Designing a minibinder against a cyanobacterial GNAT family N-acetyltransferase

The site on this acetyltransferase posed a problem of mixed chemistry. Acidic and basic side chains lay close together on its strands, with hydrophobic residues and exposed backbone nearby. A binder had to cover the nonpolar surface while supplying partners for the polar groups it buried.

Target sequence: MLIRNYQVSDAKAVIDVYKNAIMEIASEAYDRKQVEIWSSYPKDIDQFTKRLRMGITLVAVDGNNIAAFGQLHPANHIDLLFTAKDYYRQGYATAIYQQLEDEALRQGVNCLYTEASRISKYFFLKQGFTIIEPETVLLRGVGFERFRMEKVI

Starting binder: SIDEMIDKLTIKELRQIIKDLSRRYGNFHFNISVEEIEKMTKEELIEYLKKNGKKSKYAYEYLIFWLELLN

Here is the predicted structure of the unmutated complex.
Amino acid sequence: MLIRNYQVSDAKAVIDVYKNAIMEIASEAYDRKQVEIWSSYPKDIDQFTKRLRMGITLVAVDGNNIAAFGQLHPANHIDLLFTAKDYYRQGYATAIYQQLEDEALRQGVNCLYTEASRISKYFFLKQGFTIIEPETVLLRGVGFERFRMEKVI
Amino acid sequence: SIDEMIDKLTIKELRQIIKDLSRRYGNFHFNISVEEIEKMTKEELIEYLKKNGKKSKYAYEYLIFWLELLN
């Protein structure tokens, strides 16, 4: 397992990980309309690439494959964390998370925040986060439950 | 245009975006509480987002991500 900084050349592979994770995980926890909306993002590869260059974005690599990626942006916020289906439950998300937490600590952060899905909230609970509150986000008139979470570090 | 996309947002969508921006960028251009956001009219939310969403490169890029997701 190699964890390194995201590079612009990773963009298409990272987008594929994002979309495939949404399609595989969300179809088990969300209805068809929710999955269609959520997986339609990103519509603009260049715009998603700009997002990936914000803050600190890490990729976990296995040979020629990107197994997972995560983003710390701003310094106190886990904004993205996704694992490719074939790498699920193999410690890739944990390894990326731990490096993002270490970077937040290096920057003097004392509390991390994230908005977790119904699925990822269990991952963040295991990492020592607690739920602040549930929220419903409306995307094109369709509700998506998410969980605001925090961890004192 | 970005302004036209903002004009089409519902009050709930405007509140969602401004809350997300304030949680991420509240130190600079989005120093606004949830209580203040919930009291604002739709017109006030539109003007707040148009004014403050363009003042920081990172906030602006995050706003564009939201607009893509909502449209």

All structures, and all verdicts on whether binding rose, fell or held, came from computation rather than measurement. Each round mutated the reference, meaning the best binder so far, beginning with the starting design. The binder met the target mainly through its helices 2 and 5.

1. R23E/E68Y/L70Y altered both helices. Binder Arg23 had formed a salt bridge with target Glu135, Glu68 had hydrogen-bonded to the backbone of target Lys43 and Asp44, and Leu70 had rested on target Leu139. Compared with the reference, the mutations produced far looser predicted binding. No reliable docking emerged. Charge reversal opposite Glu135 and loss of the backbone bonds were both plausible causes.

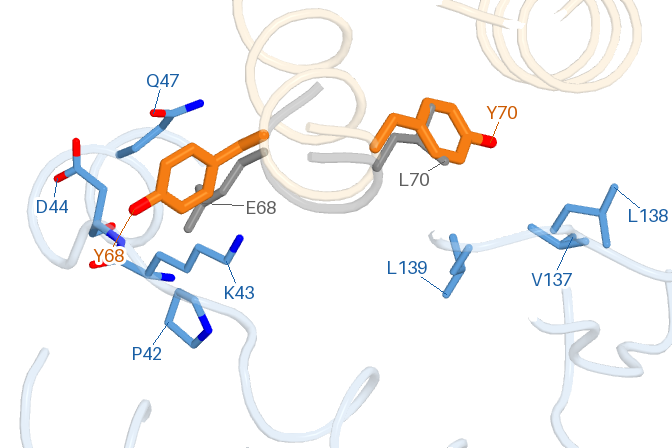
E68Y and L70Y laid onto the earlier pose near target Lys43, Asp44 and Leu139, with old side chains gray, new ones orange and target residues blue. Throughout, dashed lines are the polar contacts of just the one model drawn; the text follows the consensus of the predictions, so the two can differ.

2. R24V/F65W replaced binder Arg24, which had formed salt bridges with target Asp79 and Glu115 and a hydrogen bond with His77, and binder Phe65, which had lain against target Arg51. With this pair, modelled binding weakened sharply. The complex could not be placed with confidence. Valine offers nothing to the two carboxylates, although the larger tryptophan may also have interfered.

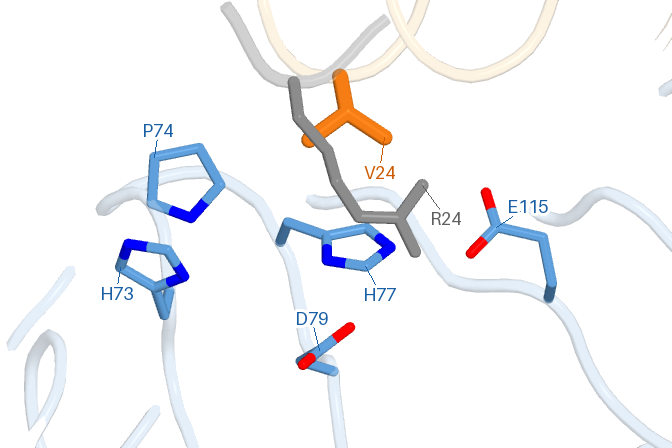
R24V beside target His77, Asp79 and Glu115.

3. E13K/R24K changed binder Glu13, which had only grazed target Leu138 and Arg140, and shortened the basic side chain facing target Asp79 and Glu115. According to the model, the pair likely diminished binding greatly. The binding orientation was left uncertain. Lysine keeps the charge but lacks arginine's broad array of hydrogen-bond donors, and Lys13 may separately have repelled target Arg140.

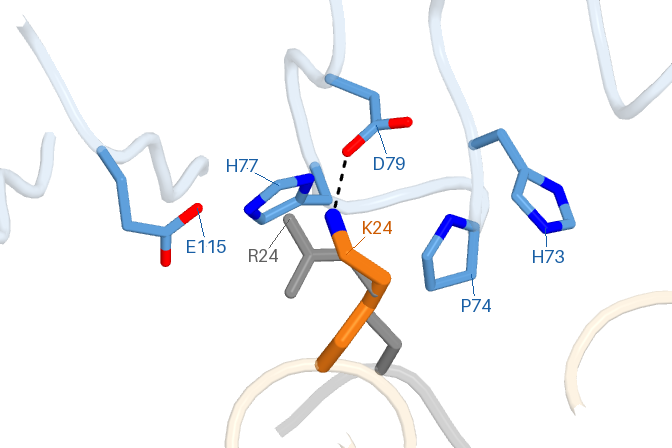
R24K near target His77, Asp79 and Glu115.

4. E61I/N71L replaced binder Glu61 in helix 5, which had touched target Met54, and the terminal Asn71, whose backbone had bonded to target Lys43. The change helped predicted binding and became the reference. Ile61 lay against target Lys50, Arg51 and Met54, Leu71 made little contact, and binder Tyr62 gained a hydrogen bond to target Asp79. Isoleucine probably suited the methionine and the hydrocarbon stems of the basic residues, though its effect was not isolated.

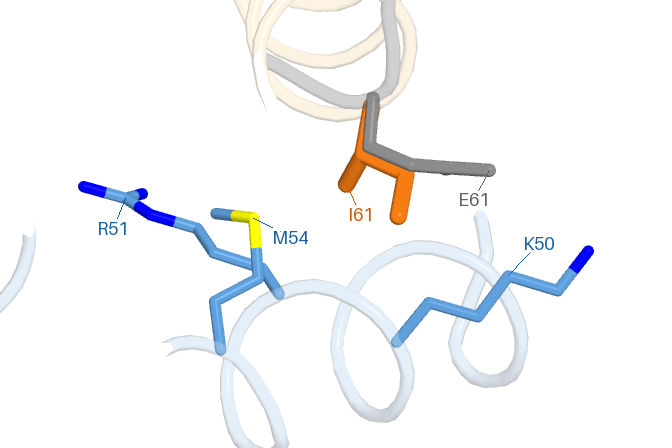
E61I with target Lys50, Arg51 and Met54.

5. I64L/L69N changed binder Ile64, which had contacted target Gln47, and Leu69, which had packed against target Tyr41 and Leu139 and bonded through its backbone to Arg140. Carrying both, the binder was predicted to bind worse than the reference. Leu64 hardly reached Gln47, and Asn69 retained only Tyr41. A small polar amide was probably a poor substitute between two hydrophobic residues.

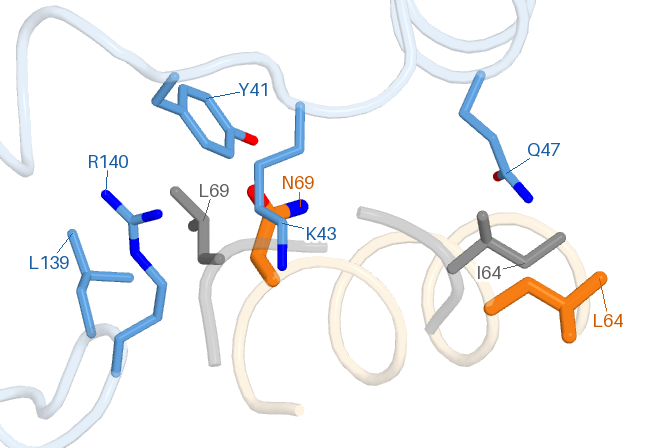
I64L and L69N near target Tyr41, Gln47, Leu139 and Arg140.

6. R24M/Y62I removed two binder partners of target Asp79: the salt-bridging Arg24 and the hydrogen-bonding Tyr62. Given these mutations, computed binding dropped steeply. No dependable complex was found. Neither replacement can pair with a carboxylate, so the acidic patch was presumably left unsatisfied.

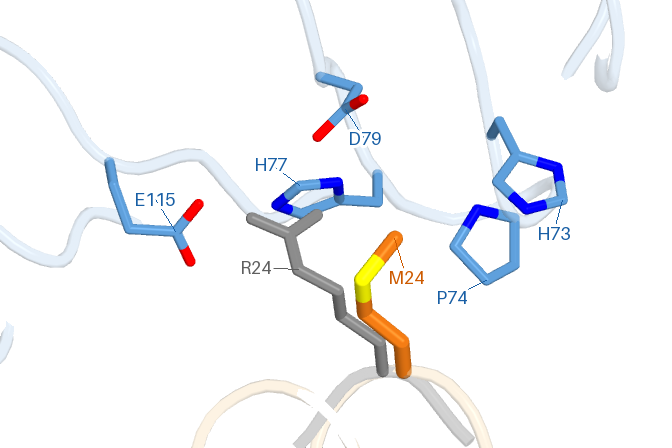
R24M facing target His77, Asp79 and Glu115.

7. Y25A/E68K replaced binder Tyr25, which had packed against and hydrogen-bonded to target His73, and Glu68, the partner of the target's Lys43–Asp44 backbone. Relative to the reference, the pair gave much looser predicted binding. Its position on the target was unresolved. Alanine lacks the ring and hydroxyl, and lysine cannot accept hydrogen bonds from backbone amides, so either loss could have been responsible.

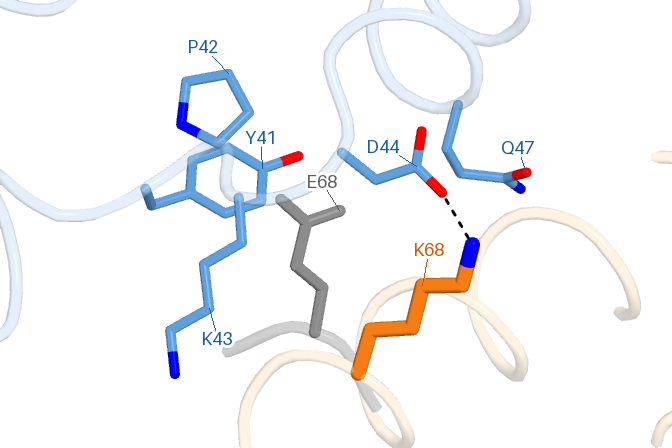
E68K beside target Tyr41, Lys43 and Asp44.

8. Y58I/I64H changed binder Tyr58, which had rested on target Met54 and His73, and Ile64, next to target Gln47. With these mutations, modelled binding held about steady, and the reference was retained. Ile58 kept both neighbors, while His64 touched Gln47 and also target Asp44. Position 58 apparently did not need an aromatic ring.

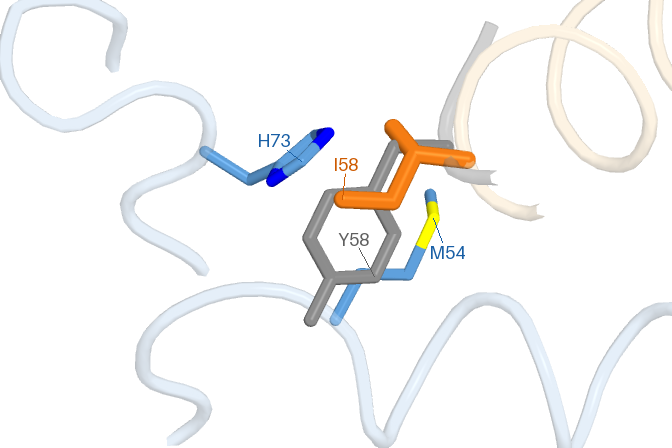
Y58I against target Met54 and His73.

9. Q16N/R23M altered helix 2. Binder Gln16 had lain along target Val137 and Leu138, bonding to the latter's backbone, and Arg23 had paired with target Glu135. The model indicated that binding was likely much diminished. It gave no trustworthy arrangement of the chains. Asparagine may have been too short to reach the backbone, and methionine cannot form a salt bridge.

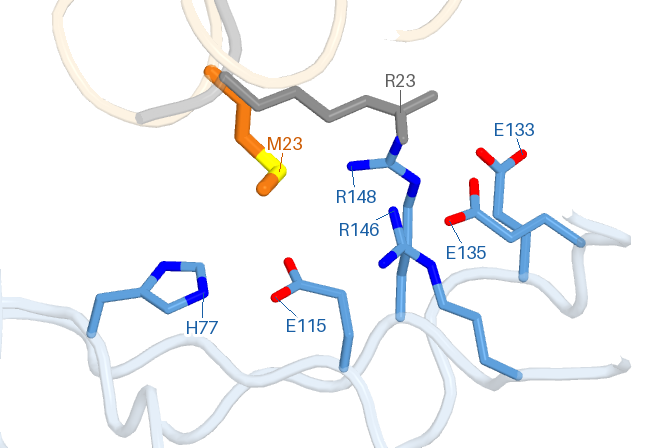
R23M near target Glu135, Arg146 and Arg148.

10. I64H/L70A replaced binder Ile64, beside target Gln47, and Leu70, on target Leu139. The change helped computed binding, and both mutations entered the reference. His64 contacted target Asp44 and Gln47, while Ala70 only brushed Leu139 and Arg140. Binder Glu13 gained a hydrogen bond to the target's Arg140 backbone, and the Glu68 backbone gained one to target Lys43. Since I64H had brought no gain alongside Y58I, the smaller Ala70 may have helped the helix end settle, but neither mutation was tested alone.

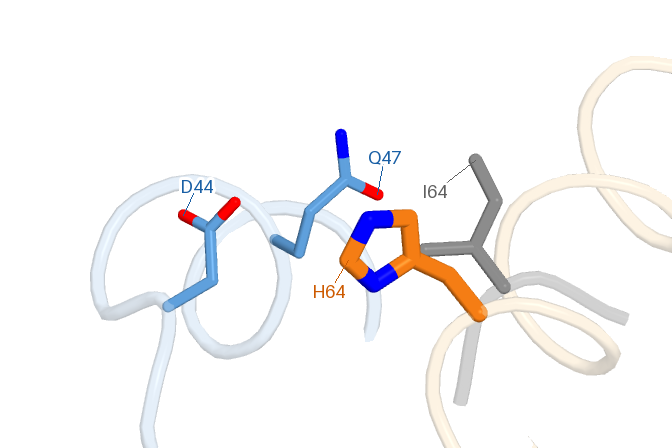
I64H beside target Asp44 and Gln47.

11. S22R/G53V changed binder Ser22 in helix 2 and Gly53 in helix 4, neither of which had steadily touched the target. Carrying them, the binder was predicted to bind far worse than the reference. The new residues also stayed clear of the target, yet the hydrogen bonds gained in round 10 disappeared. The effect was presumably indirect, and the contacts did not reveal its cause.

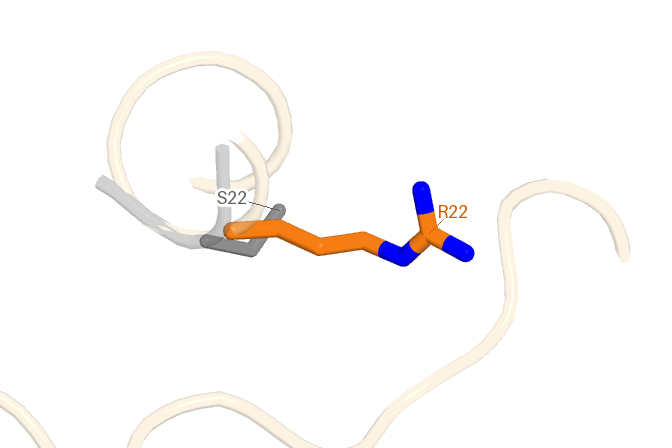
S22R, with no target residue close enough to be drawn.

12. Q16R/E68D/L69H replaced binder Gln16, on target Val137; Glu68, bonded to the target's Lys43–Asp44 backbone; and Leu69, between target Tyr41 and Leu139. Given the three mutations, predicted binding fell sharply. The model settled on no convincing complex. Aspartate preserves charge but shortens reach, histidine makes a hydrophobic contact more polar, and arginine adds bulk and charge, so any of them could have contributed.

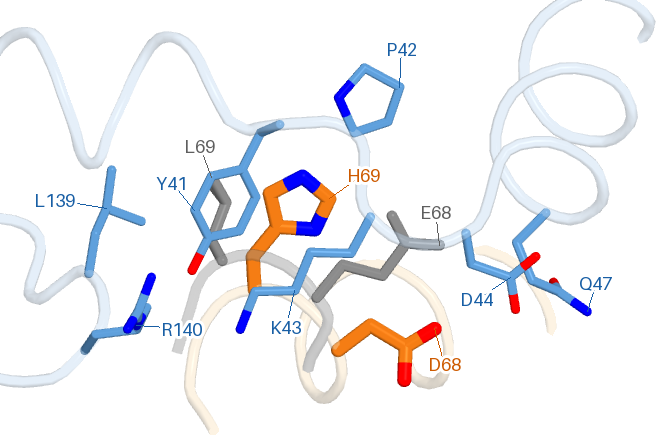
E68D and L69H near target Tyr41, Lys43, Asp44 and Leu139.

13. K12M/R23T changed binder Lys12, which had leaned on target Leu138, and Arg23, which had paired with target Glu135 and packed against Arg148. Compared with the reference, the mutations produced looser modelled binding. Met12 preserved the Leu138 contact, but Thr23 had no lasting partner. The lost salt bridge was the likelier cause, consistent with rounds 1 and 9.

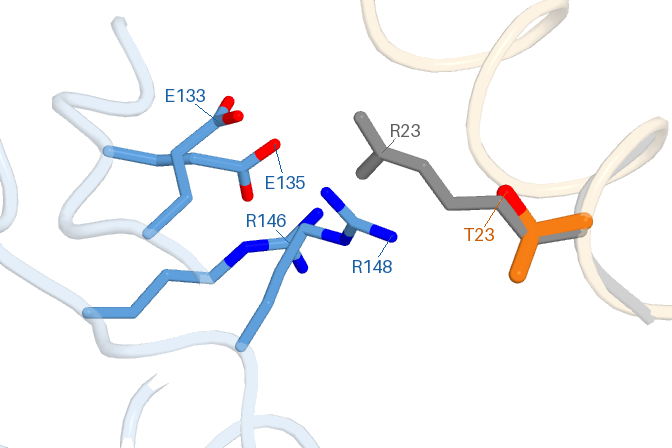
R23T near target Glu135, Arg146 and Arg148.

14. G53V/Y58D/Y60L replaced binder Tyr58, on target Met54 and His73, along with Gly53 and Tyr60, which had made no steady target contact. With this set, predicted binding improved, and it became the reference. Asp58 kept both neighbors, while Val53 and Leu60 remained off the interface. Binder Gln16 regained contact with target Leu138, and Tyr25 reached target Pro74. A subtle repacking of the binder was possible, but no single mutation could be credited. The tolerance of G53V here cast suspicion on S22R in round 11.

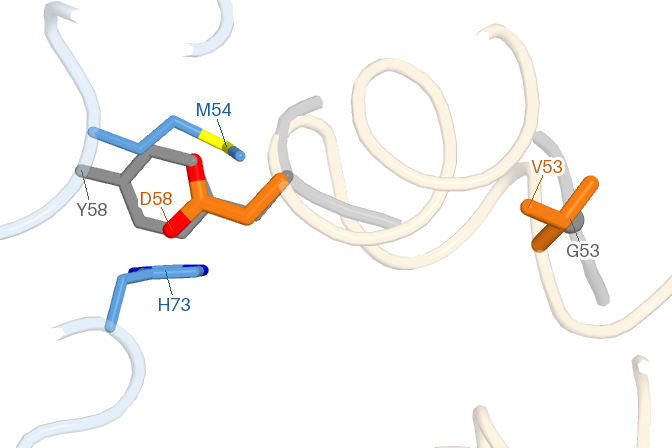
G53V and Y58D, with target Met54 and His73.

15. Q16I/R23T removed the hydrogen bond from binder Gln16 to the target's Leu138 backbone and the salt bridge from Arg23 to target Glu135. By the model's account, the pair likely reduced binding severely. Ile16 touched only target Val137, Thr23 met target Tyr113, and binder Ile61 lost target Lys50 and Arg51. Giving up both polar links probably let the binder shift.

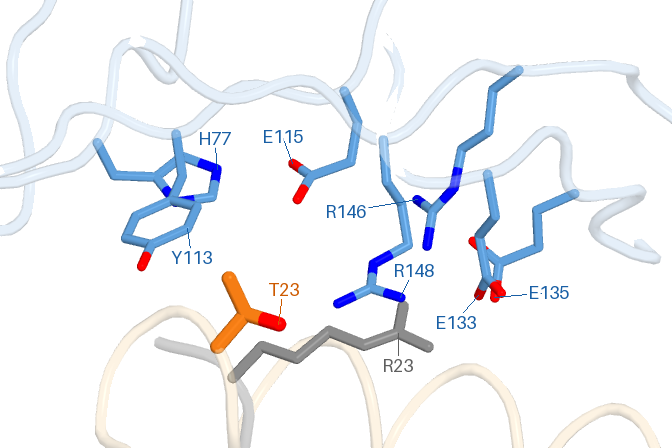
R23T among target Tyr113, Glu135 and Arg148.

16. Y25T/I61H replaced binder Tyr25, which had engaged target His73 and Pro74, and Ile61, which had covered target Lys50, Arg51 and Met54. The change badly hurt predicted binding. Thr25 bonded to target Asn76 instead, His61 lost Arg51, and binder Glu13 and Gln16 lost their bonds to the target backbone. Reduced nonpolar packing at both positions may have unseated the binder.

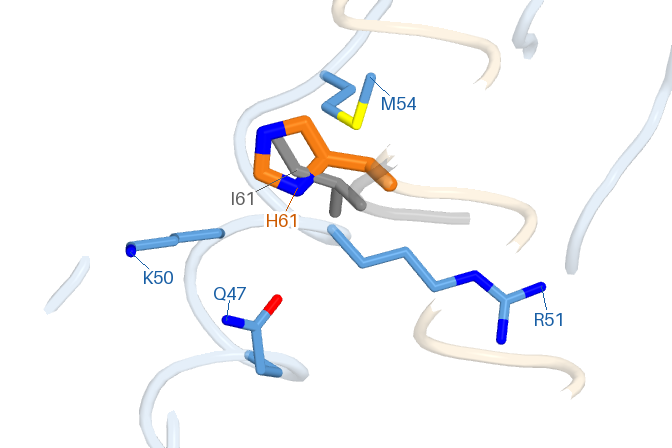
I61H near target Lys50, Arg51 and Met54.

The best design was that of round 14, carrying G53V/Y58D/Y60L/E61I/I64H/L70A/N71L. It had a confidently modelled interface and was predicted to bind far better than the starting design.

Final binder: SIDEMIDKLTIKELRQIIKDLSRRYGNFHFNISVEEIEKMTKEELIEYLKKNVKKSKDALIYLHFWLELAL

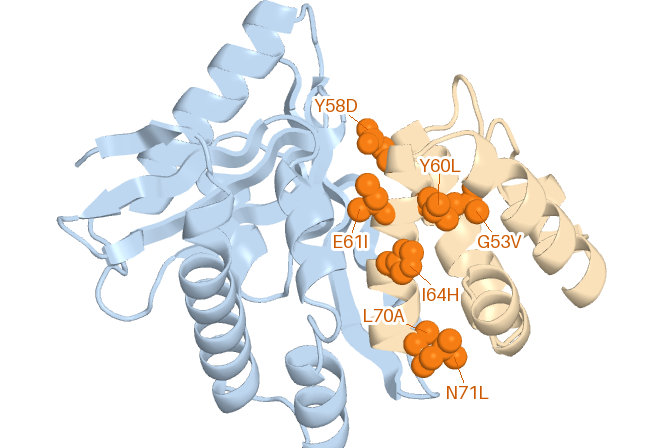
The whole final complex, with the target pale blue, the binder pale orange and side chains that differ from the start as orange spheres.

Because mutations always came in groups, the preferences at individual positions remained inferences. In binder helix 2, the predictions favored arginine at 24 for target Asp79 and Glu115, arginine at 23 for target Glu135, glutamine at 16 for the target's Leu138 backbone, and tyrosine at 25 for target His73 and Pro74.

In helix 5, they favored isoleucine at 61 over target Lys50, Arg51 and Met54, glutamate at 68 for the target's Lys43–Asp44 backbone, and leucine at 69 between target Tyr41 and Leu139. Histidine suited position 64 beside target Gln47, alanine sufficed at 70, and position 58 accepted varied side chains.

The predictions argued against removing either arginine, making position 69 polar, or trimming Tyr25. Even the conservative R24K, E68D and Q16N appeared only in much poorer designs, suggesting that this target required the right reach and hydrogen-bond geometry as well as the right charge.